User: What is the target, and where is the site?

Advisor: It is a Marinobacteraceae protein containing an antitoxin Xre/MbcA/ParS-like toxin-binding domain. The site comprises the last helix and tail of the modelled sequence, with neighbouring helices and loops.

User: Here is the target: MPDQTEPNNTGVPESGDVNFPGQQSLSELKSVVWSEALDLFEGNEKEAREWMSRNRPFLGNMAPEDMLDSHENIHRLRCFIQQIQRGVLP
Here is the starting antibody Fv: VH: QVQLVQSGAEVKKPGSSVKVSCKASGGSLDEFGISWVRQAPGQGLEYLGYIATVFNLTRYNQKFKGRVTITADKSTSTAYMELSSLRSEDTAVYYCARSILTYDIDYFFAYWGQGTMVTVSS VL: DVVMTQSPLSLPVTLGQPASISCRSSQSLVDINGDTLLYWFQQRPGQSPRRLIYKASNRSSGVPDRFSGSGSGTDFTLKISRVEAEDVGVYYCMQALQFPATFGQGTKLEIK

Co-folded model of the target and the binder:
């Protein structure tokens, strides 16, 4: 007795602001990324901003600032920053 | 295979400066970072800092901030470490080491130069 | 800075017997990817350091399988299953999680 009922709505929720339980928001993670980039340059804000704006081959030729659009991209960027901070050059 | 060859031993007086070179053969300095580590006679290892030319990035261990300068010349594939205001406790072997700029292989501190003995004595 | 504490600092061992070196960090060495950024080096007399173990438990290329690393979090161990004469030297642990990288004091392995 299963009846197949076709829903008339076709809406797909837009992505962007959804936060899963226990996960930091994109806004919080952007702040963390900025803090980590600033620490990489020992507090030099001009150098950190310049670094964040340049396309990087390792990042698929994206600039770090353009990778703040999703949790996945932010994770990749944070891995990259933390490796550089250690003196490992991905 | 990239190799790291360092400049020869140096004897220096207190208050002077020393500049040790580390030449990387077989690759571009934009392909890896160069780290500097020292070892006083009979003592352990101490990290000084590193340079990553591809990012215009130099970081220093805060213990040495103000006395150590790390630079590079990409045209000769050579990194330099300069230590100023030398004291007798700066007597040590100075090593350079590198990491390869590839994400899929962990070569962190896998390759070391032969070391440069710097002796600071009156 | 992360403090790395090794024990023992001097390790006399009989040829063919096992050896074990302990290393403890002042904080966890686990990174954002779950990798443990703990490294072991061997320095034979008069030589540059040689990396033995990376990321707590992985042997570097060319390192004999009698060397093994283990541990997680803050407590780590380097083991040599059967000590050989060529194993004489000083062994260092190093953390690479937080700049600057820091080393333990070293453990001098000697044949007694």
């Amino acid at each position: 007795m299963p009846d197949q009922t076709e829903p008339n709505n076709t809406g797909v929720p837009e992505s962007g602001d959804v936060n899963f339980p226990g996960q930091q928001s994109l806004s919080e993670l952007k702040s963390v990324v900025w803090s980590e980039a600033l620490d990489l340059f020992e507090g030099n804000e001009k150098e950190a901003r310049e670094w964040m704006s340049r396309n990087r081959p390792f990042l698929g030729n994206m600039a770090p600032e353009d990778m703040l659009d999703s949790h996945e991209n932010i994770h990749r960027l944070r891995c990259f920053i933390q490796q550089i901070q250690r003196g490992v050059l991905p | 295979q990239v190799q790291l060859v360092q400049s020869g031993a140096e004897v220096k007086k207190p208050g002077s400066s020393v500049k040790v070179s580390c030449k990387a053969s077989g690759g571009s300095l934009d392909e890896f970072g160069i780290s500097w580590v020292r070892q006083a006679p009979g003592q352990g290892l101490e990290y000084l800092g590193y340079i990553a030319t591809v990012f215009n990035l130099t970081r220093y261990n805060q213990k040495f901030k103000g006395r150590v300068t790390i630079t590079a010349d990409k045209s000769t594939s050579t990194a330099y470490m300069e230590l100023s205001s030398l004291r007798s406790e700066d007597t040590a072997v100075y090593y350079c080491a590198r990491s390869i700029l590839t994400y899929d292989i962990d070569y962190f501190f896998a390759y070391w130069g032969q070391g440069t003995m710097v002796t600071v004595s009156s | 800075d992360v403090v790395m504490t090794q024990s023992p600092l001097s390790l006399p061992v009989t040829l063919g017997q096992p050896a074990s070196i302990s290393c403890r960090s002042s904080q966890s060495l686990v990174d954002i990817n779950g990798d443990t950024l703990l490294y072991w080096f061997q320095q034979r007399p008069g030589q540059s350091p040689r990396r033995l173990i990376y990321k707590a438990s992985n042997r570097s290329s060319g390192v004999p399988d009698r060397f093994s690393g283990s541990g997680s979090g803050t407590d780590f161990t380097l083991k040599i299953s059967r000590v050989e004469a060529e194993d004489v030297g000083v062994y260092y642990c190093m953390q690479a999680l937080q700049f600057p990288a820091t080393f333990g004091q070293g453990t001098k392995l000697e044949i007694k």
How should I read the results?

Advisor: The structures and binding effects, however plausible, are predictions rather than measurements. Numbering runs sequentially along each chain. Each variant is compared with the parent sequence, the best design so far.

User: In CDR-H3, heavy-chain S99 hydrogen-bonds to the target G87 backbone, while L101 pairs backbones with target L89 and touches P90. Would S99G+L101I be a stronger or a weaker candidate?

Advisor: Neither; it is predicted to be equivalent, so the parent stays. Both hydrogen bonds disappear, but I101 rests against target V88, perhaps compensating.

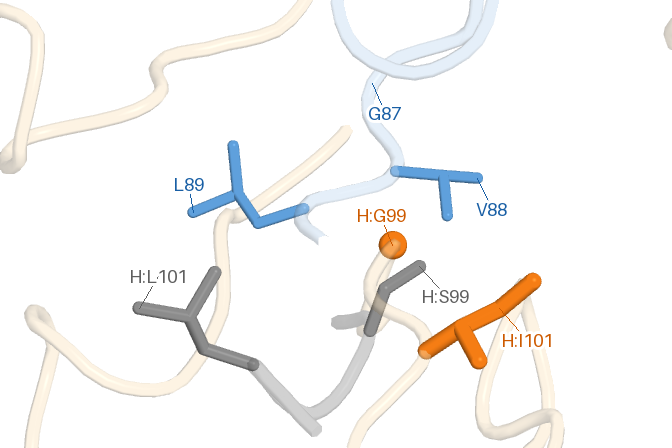
Heavy-chain S99G+L101I is shown near target G87, V88 and L89, with old side chains gray, new ones orange and target residues blue. Throughout, dashed lines are the polar contacts of just the one model drawn; the text follows the consensus of the predictions, so the two can differ.

User: Heavy-chain A52, in CDR-H2, touches target L89, the backbone partner of heavy-chain L101. What is the expected affinity change for A52I+L101Y?

Advisor: A predicted increase, making this the parent sequence. I52 reaches target I84 and G87, while Y101 meets target V88 and keeps the backbone pairing. The larger side chains probably fit the hydrophobic tail more closely, though neither is tested alone.

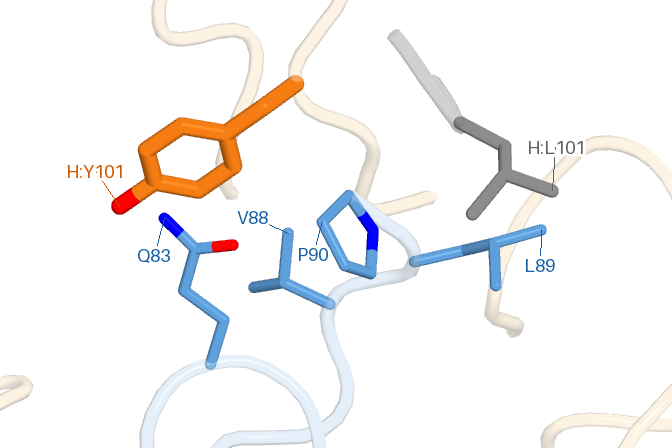
Heavy-chain L101Y is shown beside target Q83, V88, L89 and P90.

User: Heavy-chain F32 grazes target L89, I52 meets target I84 and G87, and R59 salt-bridges target D39. Light-chain N33 hydrogen-bonds to target H75. With heavy-chain F32Y+I52R+R59S and light-chain N33S, would binding remain the same?

Advisor: No, predicted binding falls sharply. No reliable pose emerges, so the removed salt bridge and a charge placed against hydrophobic surface are only suspects.

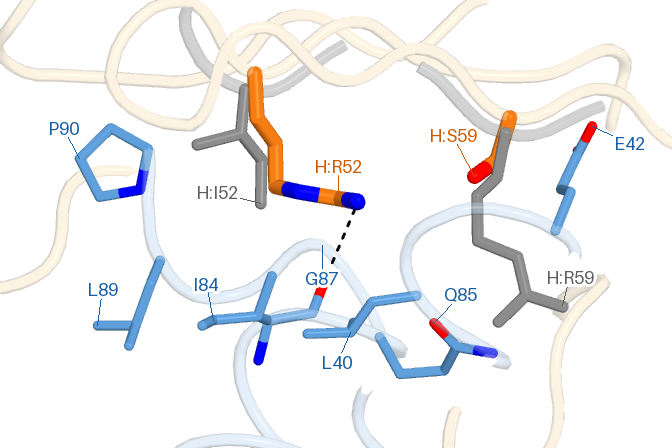
Heavy-chain I52R+R59S is shown with target L40, I84, G87 and L89.

User: Heavy-chain Y50, in CDR-H2, hydrogen-bonds to the target I84 and Q85 backbones and lies along Q85 to G87. Light-chain N33 bonds to target H75. Would heavy-chain Y50I with light-chain N33L be stronger or weaker?

Advisor: Much weaker, by prediction. I50 hardly reaches the target, L33 trades its hydrogen bond for contact with target C79, and heavy-chain Y101 loses its backbone pairing. Aliphatic side chains cannot hydrogen-bond, which likely contributes.

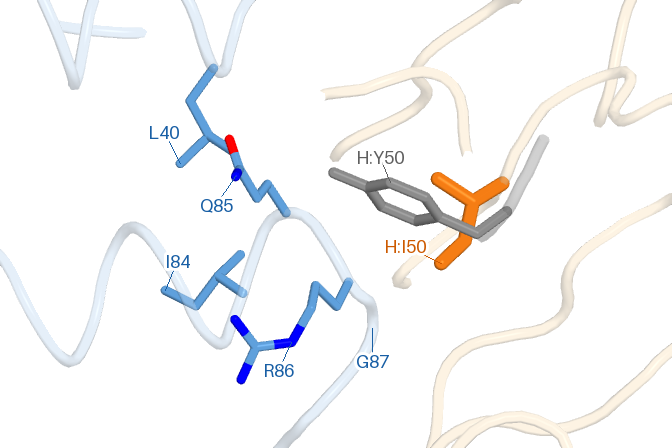
Heavy-chain Y50I is shown against target I84, Q85, R86 and G87.

User: Heavy-chain D30 skims target L89, and F55, in CDR-H2, nestles among target F58, F80, I84 and L89. What affinity change is expected for D30G+F55E?

Advisor: A computed decrease. E55 hydrogen-bonds to target W51 and salt-bridges R56, but still lies against F80 and I84. The polar gains may not repay burying a carboxylate and losing the ring.

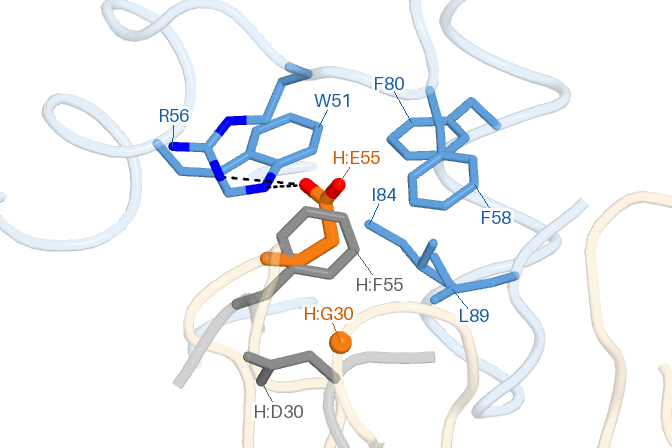
Heavy-chain D30G+F55E is shown with target W51, R56, F58, F80 and I84.

User: Heavy-chain Y50 bonds to the target backbone and I100 brushes the tail; light-chain N33 and L37 contact target H75 and R86, respectively. Would binding hold with heavy-chain Y50N+I100M and light-chain N33Y+L37D?

Advisor: No, it is predicted to drop steeply. Losing the Y50 contacts could matter, but without a dependable structure the cause remains open.

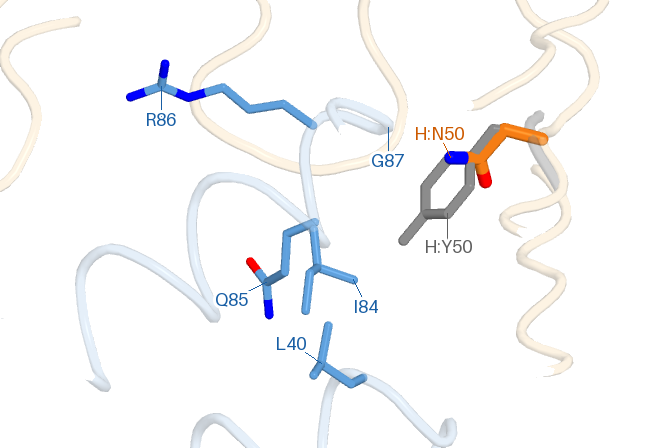
Heavy-chain Y50N is shown near target I84, Q85, R86 and G87.

User: Heavy-chain I100 brushes the tail, Y101 contacts target V88 and L89, and Y107 has no lasting contact. The light-chain A96 backbone bonds to target R86. Is heavy-chain I100N+Y101I+Y107L with light-chain A96S stronger or weaker?

Advisor: Neither; predicted binding is similar, and the parent stays. Light-chain backbone bonds to target Q85 and R86 fade, but I101 preserves the tyrosine's tail contacts, suggesting that the ring is dispensable.

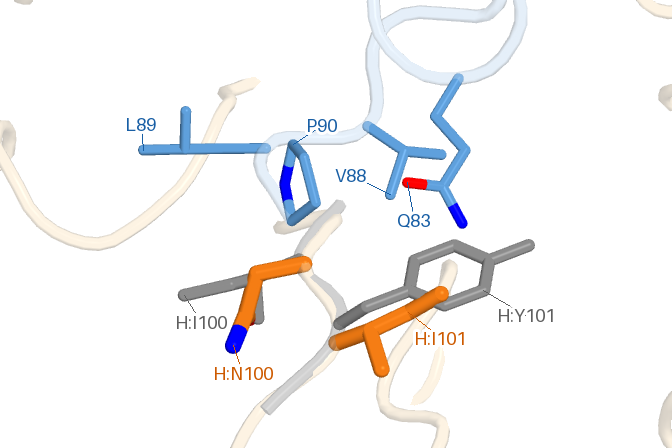
Heavy-chain I100N+Y101I is shown beside target Q83, V88, L89 and P90.

User: Heavy-chain R59 pairs with target D39, while I100 skims target V88 and L89. What is the expected affinity change for R59Y+I100P?

Advisor: A large predicted decrease, with no trustworthy pose. Tyrosine cannot supply the salt bridge, and proline may distort CDR-H3; either could be responsible.

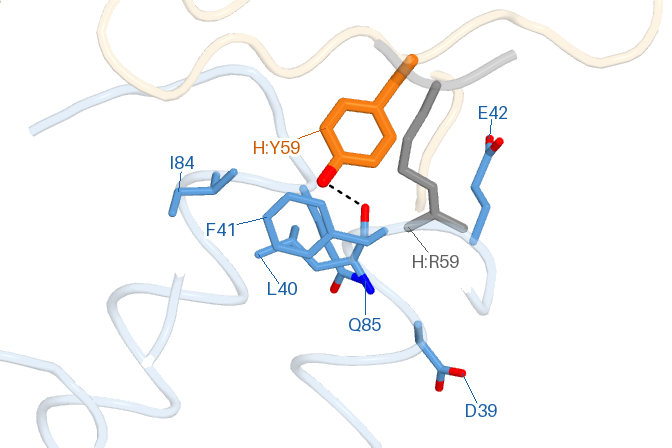
Heavy-chain R59Y is shown near target D39, L40, F41 and E42.

User: In CDR-L1, light-chain I32 touches target H75, R78 and C79, and L37 touches target R86. The light-chain L97 backbone bonds to target Q85; heavy-chain D104 has no stable contact. Would binding remain the same with light-chain I32L+L37D+L97V and heavy-chain D104G?

Advisor: No, it is predicted to increase, and this becomes the parent sequence. D37 salt-bridges target R86. L32 lies against target R78 and Q82, and its backbone bonds to target H75 and Q82, although light-chain N33 loses its hydrogen bond. V97 keeps its backbone bond, and G104 stays uninvolved. Charge pairing and a closer fit to the helix may both help.

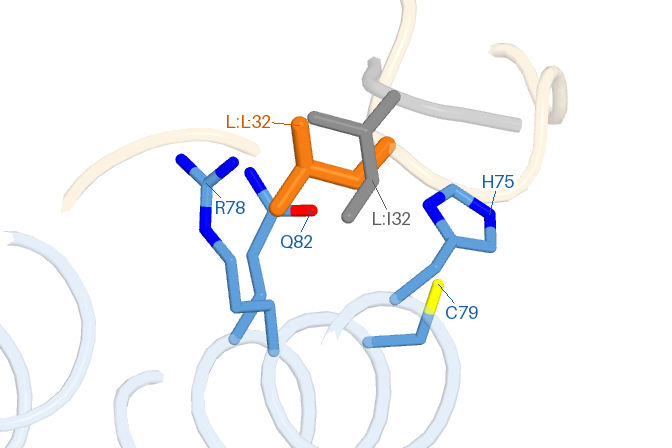
Light-chain I32L is shown against target H75, R78, C79 and Q82.

User: Heavy-chain F55 now contacts target W51, R56, F58, I84, L89 and P90. Heavy-chain Y101 meets target Q83 and pairs with L89, while heavy-chain E31 and N56 only graze the surface. Is E31P+F55L+N56H+Y101G stronger or weaker?

Advisor: Weaker, the prediction suggests. P31 settles against target L89, but L55 retains only target I84 and L89, and G101 loses the backbone pairing. Reduced hydrophobic coverage and a looser loop are plausible causes.

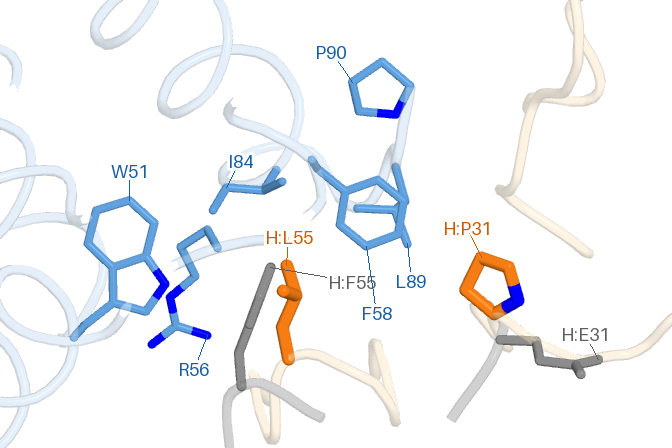
Heavy-chain E31P+F55L is shown with target W51, F58, I84 and L89.

User: Light-chain L32 bonds to target H75 and Q82, and D37 pairs with target R86. Light-chain Q98 and heavy-chain I100 make glancing contacts. What affinity change is expected for light-chain L32I+D37L+Q98T with heavy-chain I100L?

Advisor: A modelled decrease. I32 and L37 resume their earlier packing, without the backbone bonds or salt bridge, while the other positions stay marginal. This supports a contribution from L32 and D37 without separating them.

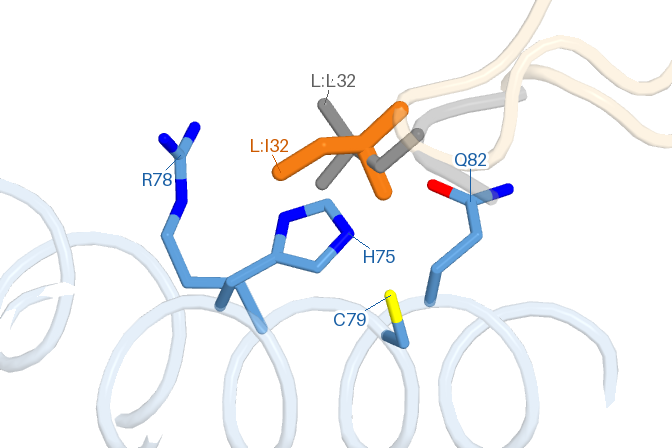
Light-chain L32I is shown beside target H75, R78, C79 and Q82.

User: Heavy-chain Y50 bonds to the target I84 and Q85 backbones, and L57 rests on target L40 and F41. If Y50M+L57Q were the only difference, would binding remain the same?

Advisor: No, predicted binding falls greatly. Both replacements still contact their patches, but methionine lacks the hydroxyl for those bonds, and heavy-chain F55 loses target W51 and R56. Packing alone seems a poor substitute, and glutamine may suit its hydrophobic neighbours less.

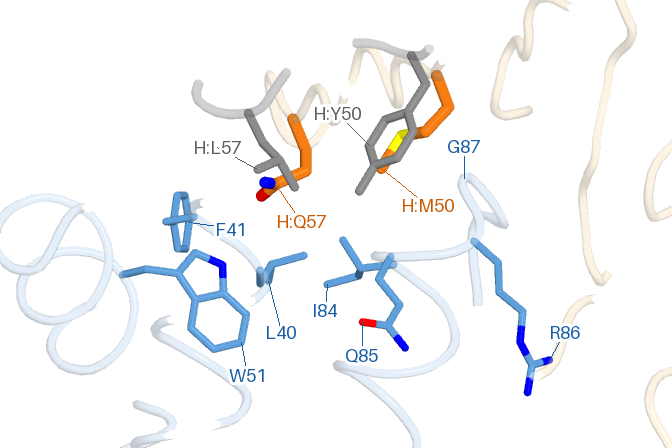
Heavy-chain Y50M+L57Q is shown with target L40, F41, I84 and Q85.

User: Heavy-chain Y50 holds that same backbone, and I52 touches target G87. Would Y50N+I52L be stronger or weaker?

Advisor: Weaker, as modelled. L52 adds target I84 and L89, but N50 contacts only target G87. Although polar, asparagine is probably too short to reproduce the tyrosine's bonds.

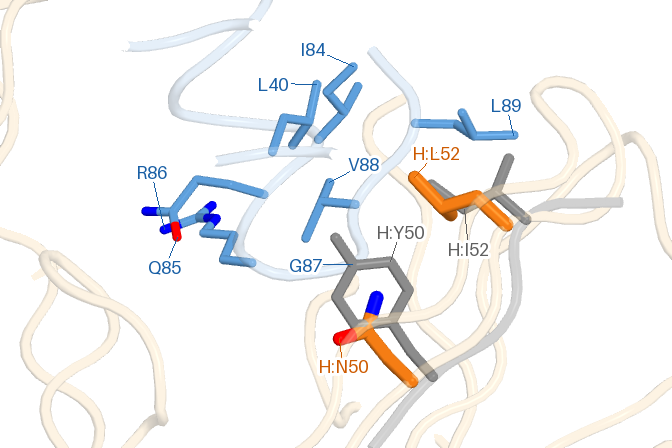
Heavy-chain Y50N+I52L is shown near target I84, Q85, G87 and L89.

User: Heavy-chain V54 leans on target L89, which heavy-chain D30 only skims. What is the expected affinity change for D30G+V54D?

Advisor: A predicted decrease. Both positions lose target L89, D54 merely grazes target R56, and heavy-chain F55 loses target F58 and P90. Charge seems unsuited to this hydrophobic edge, although D30G, which also accompanies F55E, could contribute.

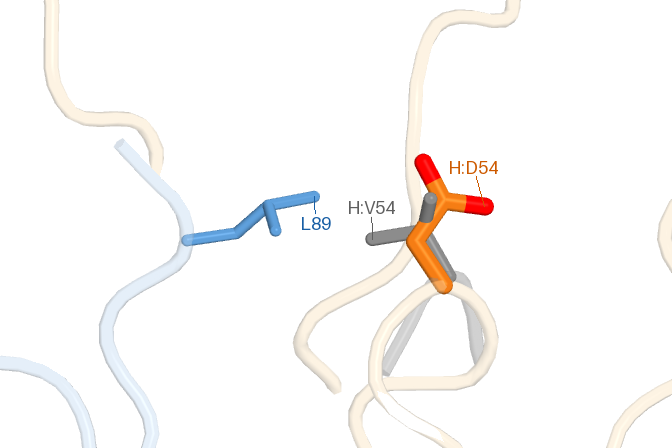
Heavy-chain V54D is shown beside target L89.

User: Heavy-chain V54 touches target L89, and N56 skims target F41 and E47. Light-chain D37 salt-bridges target R86, which light-chain Y39 grazes. Would binding remain the same with heavy-chain V54L+N56F and light-chain D37G+Y39M?

Advisor: Yes, predicted binding is about the same, so the parent stays. L54 keeps the hydrophobic contact, while the other replacements make none that lasts. Heavy-chain D106 now salt-bridges target R86, possibly standing in for light-chain D37.

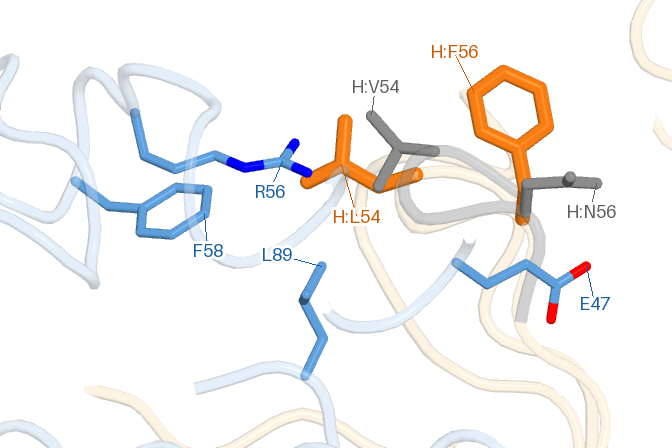
Heavy-chain V54L+N56F is shown with target E47, R56, F58 and L89.

User: Heavy-chain L57 covers target L40 and F41. Light-chain D31 salt-bridges target R86, the light-chain A96 backbone bonds to it too, and light-chain L32 holds the helix. Is heavy-chain L57W with light-chain D31L+L32E+A96W stronger or weaker?

Advisor: Far weaker, by prediction. E32 salt-bridges target R78, W57 adds target I84, and W96 bonds to the target Q85 backbone. However, L31 cannot pair with target R86, and heavy-chain Y50 loses its bond to target Q85. The bulky rings may displace more useful contacts.

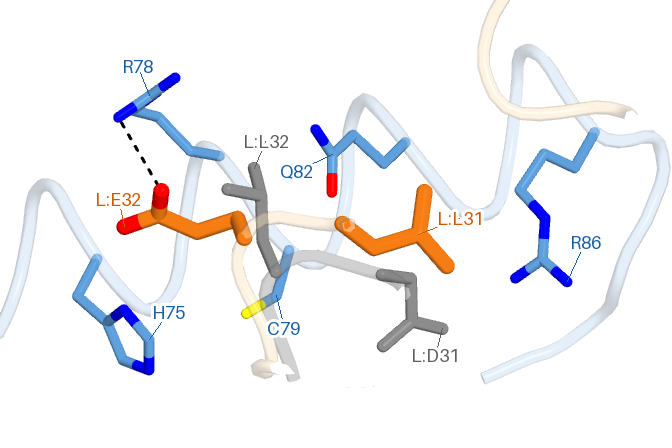
Light-chain D31L+L32E is shown against target H75, R78, Q82 and R86.

User: Heavy-chain I52 touches target G87, heavy-chain D30 and I100 brush the tail, and light-chain D37 pairs with target R86. What affinity change is expected for heavy-chain D30Y+I52Y+I100M with light-chain D37Q?

Advisor: A computed decrease. Y52 contacts target I84, V88 and L89 and bonds to the V88 backbone, but Q37 forms no salt bridge, and heavy-chain F55 loses target F58 and P90. Those losses apparently outweigh the gains.

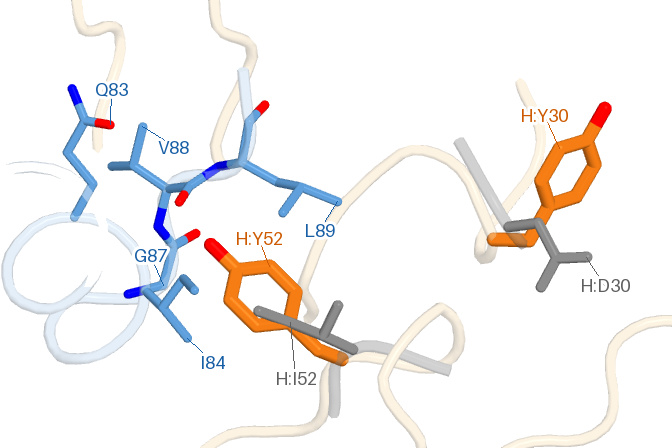
Heavy-chain D30Y+I52Y is shown near target I84, G87, V88 and L89.

User: Which design is best overall?

Advisor: The one carrying heavy-chain A52I+L101Y+D104G and light-chain I32L+L37D+L97V. It is predicted to bind far better than the start, with moderate confidence in its interface.

Its sequence is: VH: QVQLVQSGAEVKKPGSSVKVSCKASGGSLDEFGISWVRQAPGQGLEYLGYIITVFNLTRYNQKFKGRVTITADKSTSTAYMELSSLRSEDTAVYYCARSIYTYGIDYFFAYWGQGTMVTVSS VL: DVVMTQSPLSLPVTLGQPASISCRSSQSLVDLNGDTDLYWFQQRPGQSPRRLIYKASNRSSGVPDRFSGSGSGTDFTLKISRVEAEDVGVYYCMQAVQFPATFGQGTKLEIK

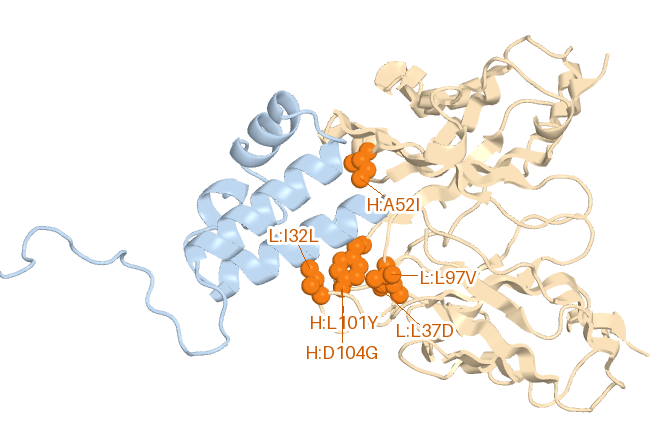
The whole final complex is shown with the target pale blue, the binder pale orange and side chains differing from the start as orange spheres.

User: What does this target want from a binder?

Advisor: On the heavy chain, the predictions favor tyrosine at 50 to reach the target backbone, phenylalanine at 55 for the hydrophobic patch, and aliphatic residues at 52, 54 and 57. They also favor arginine at 59 opposite target D39, and a residue at 101 that maintains backbone pairing with target L89.

On the light chain, they favor leucine at 32 against the helix and aspartates at 31 and 37 around target R86, although another nearby acid may replace the latter.

They disfavor replacing heavy-chain Y50 or R59, putting charges at heavy-chain 52, 54 or 55, and adding bulk that disturbs existing contacts. Because every variant combines substitutions, these individual preferences remain inferences.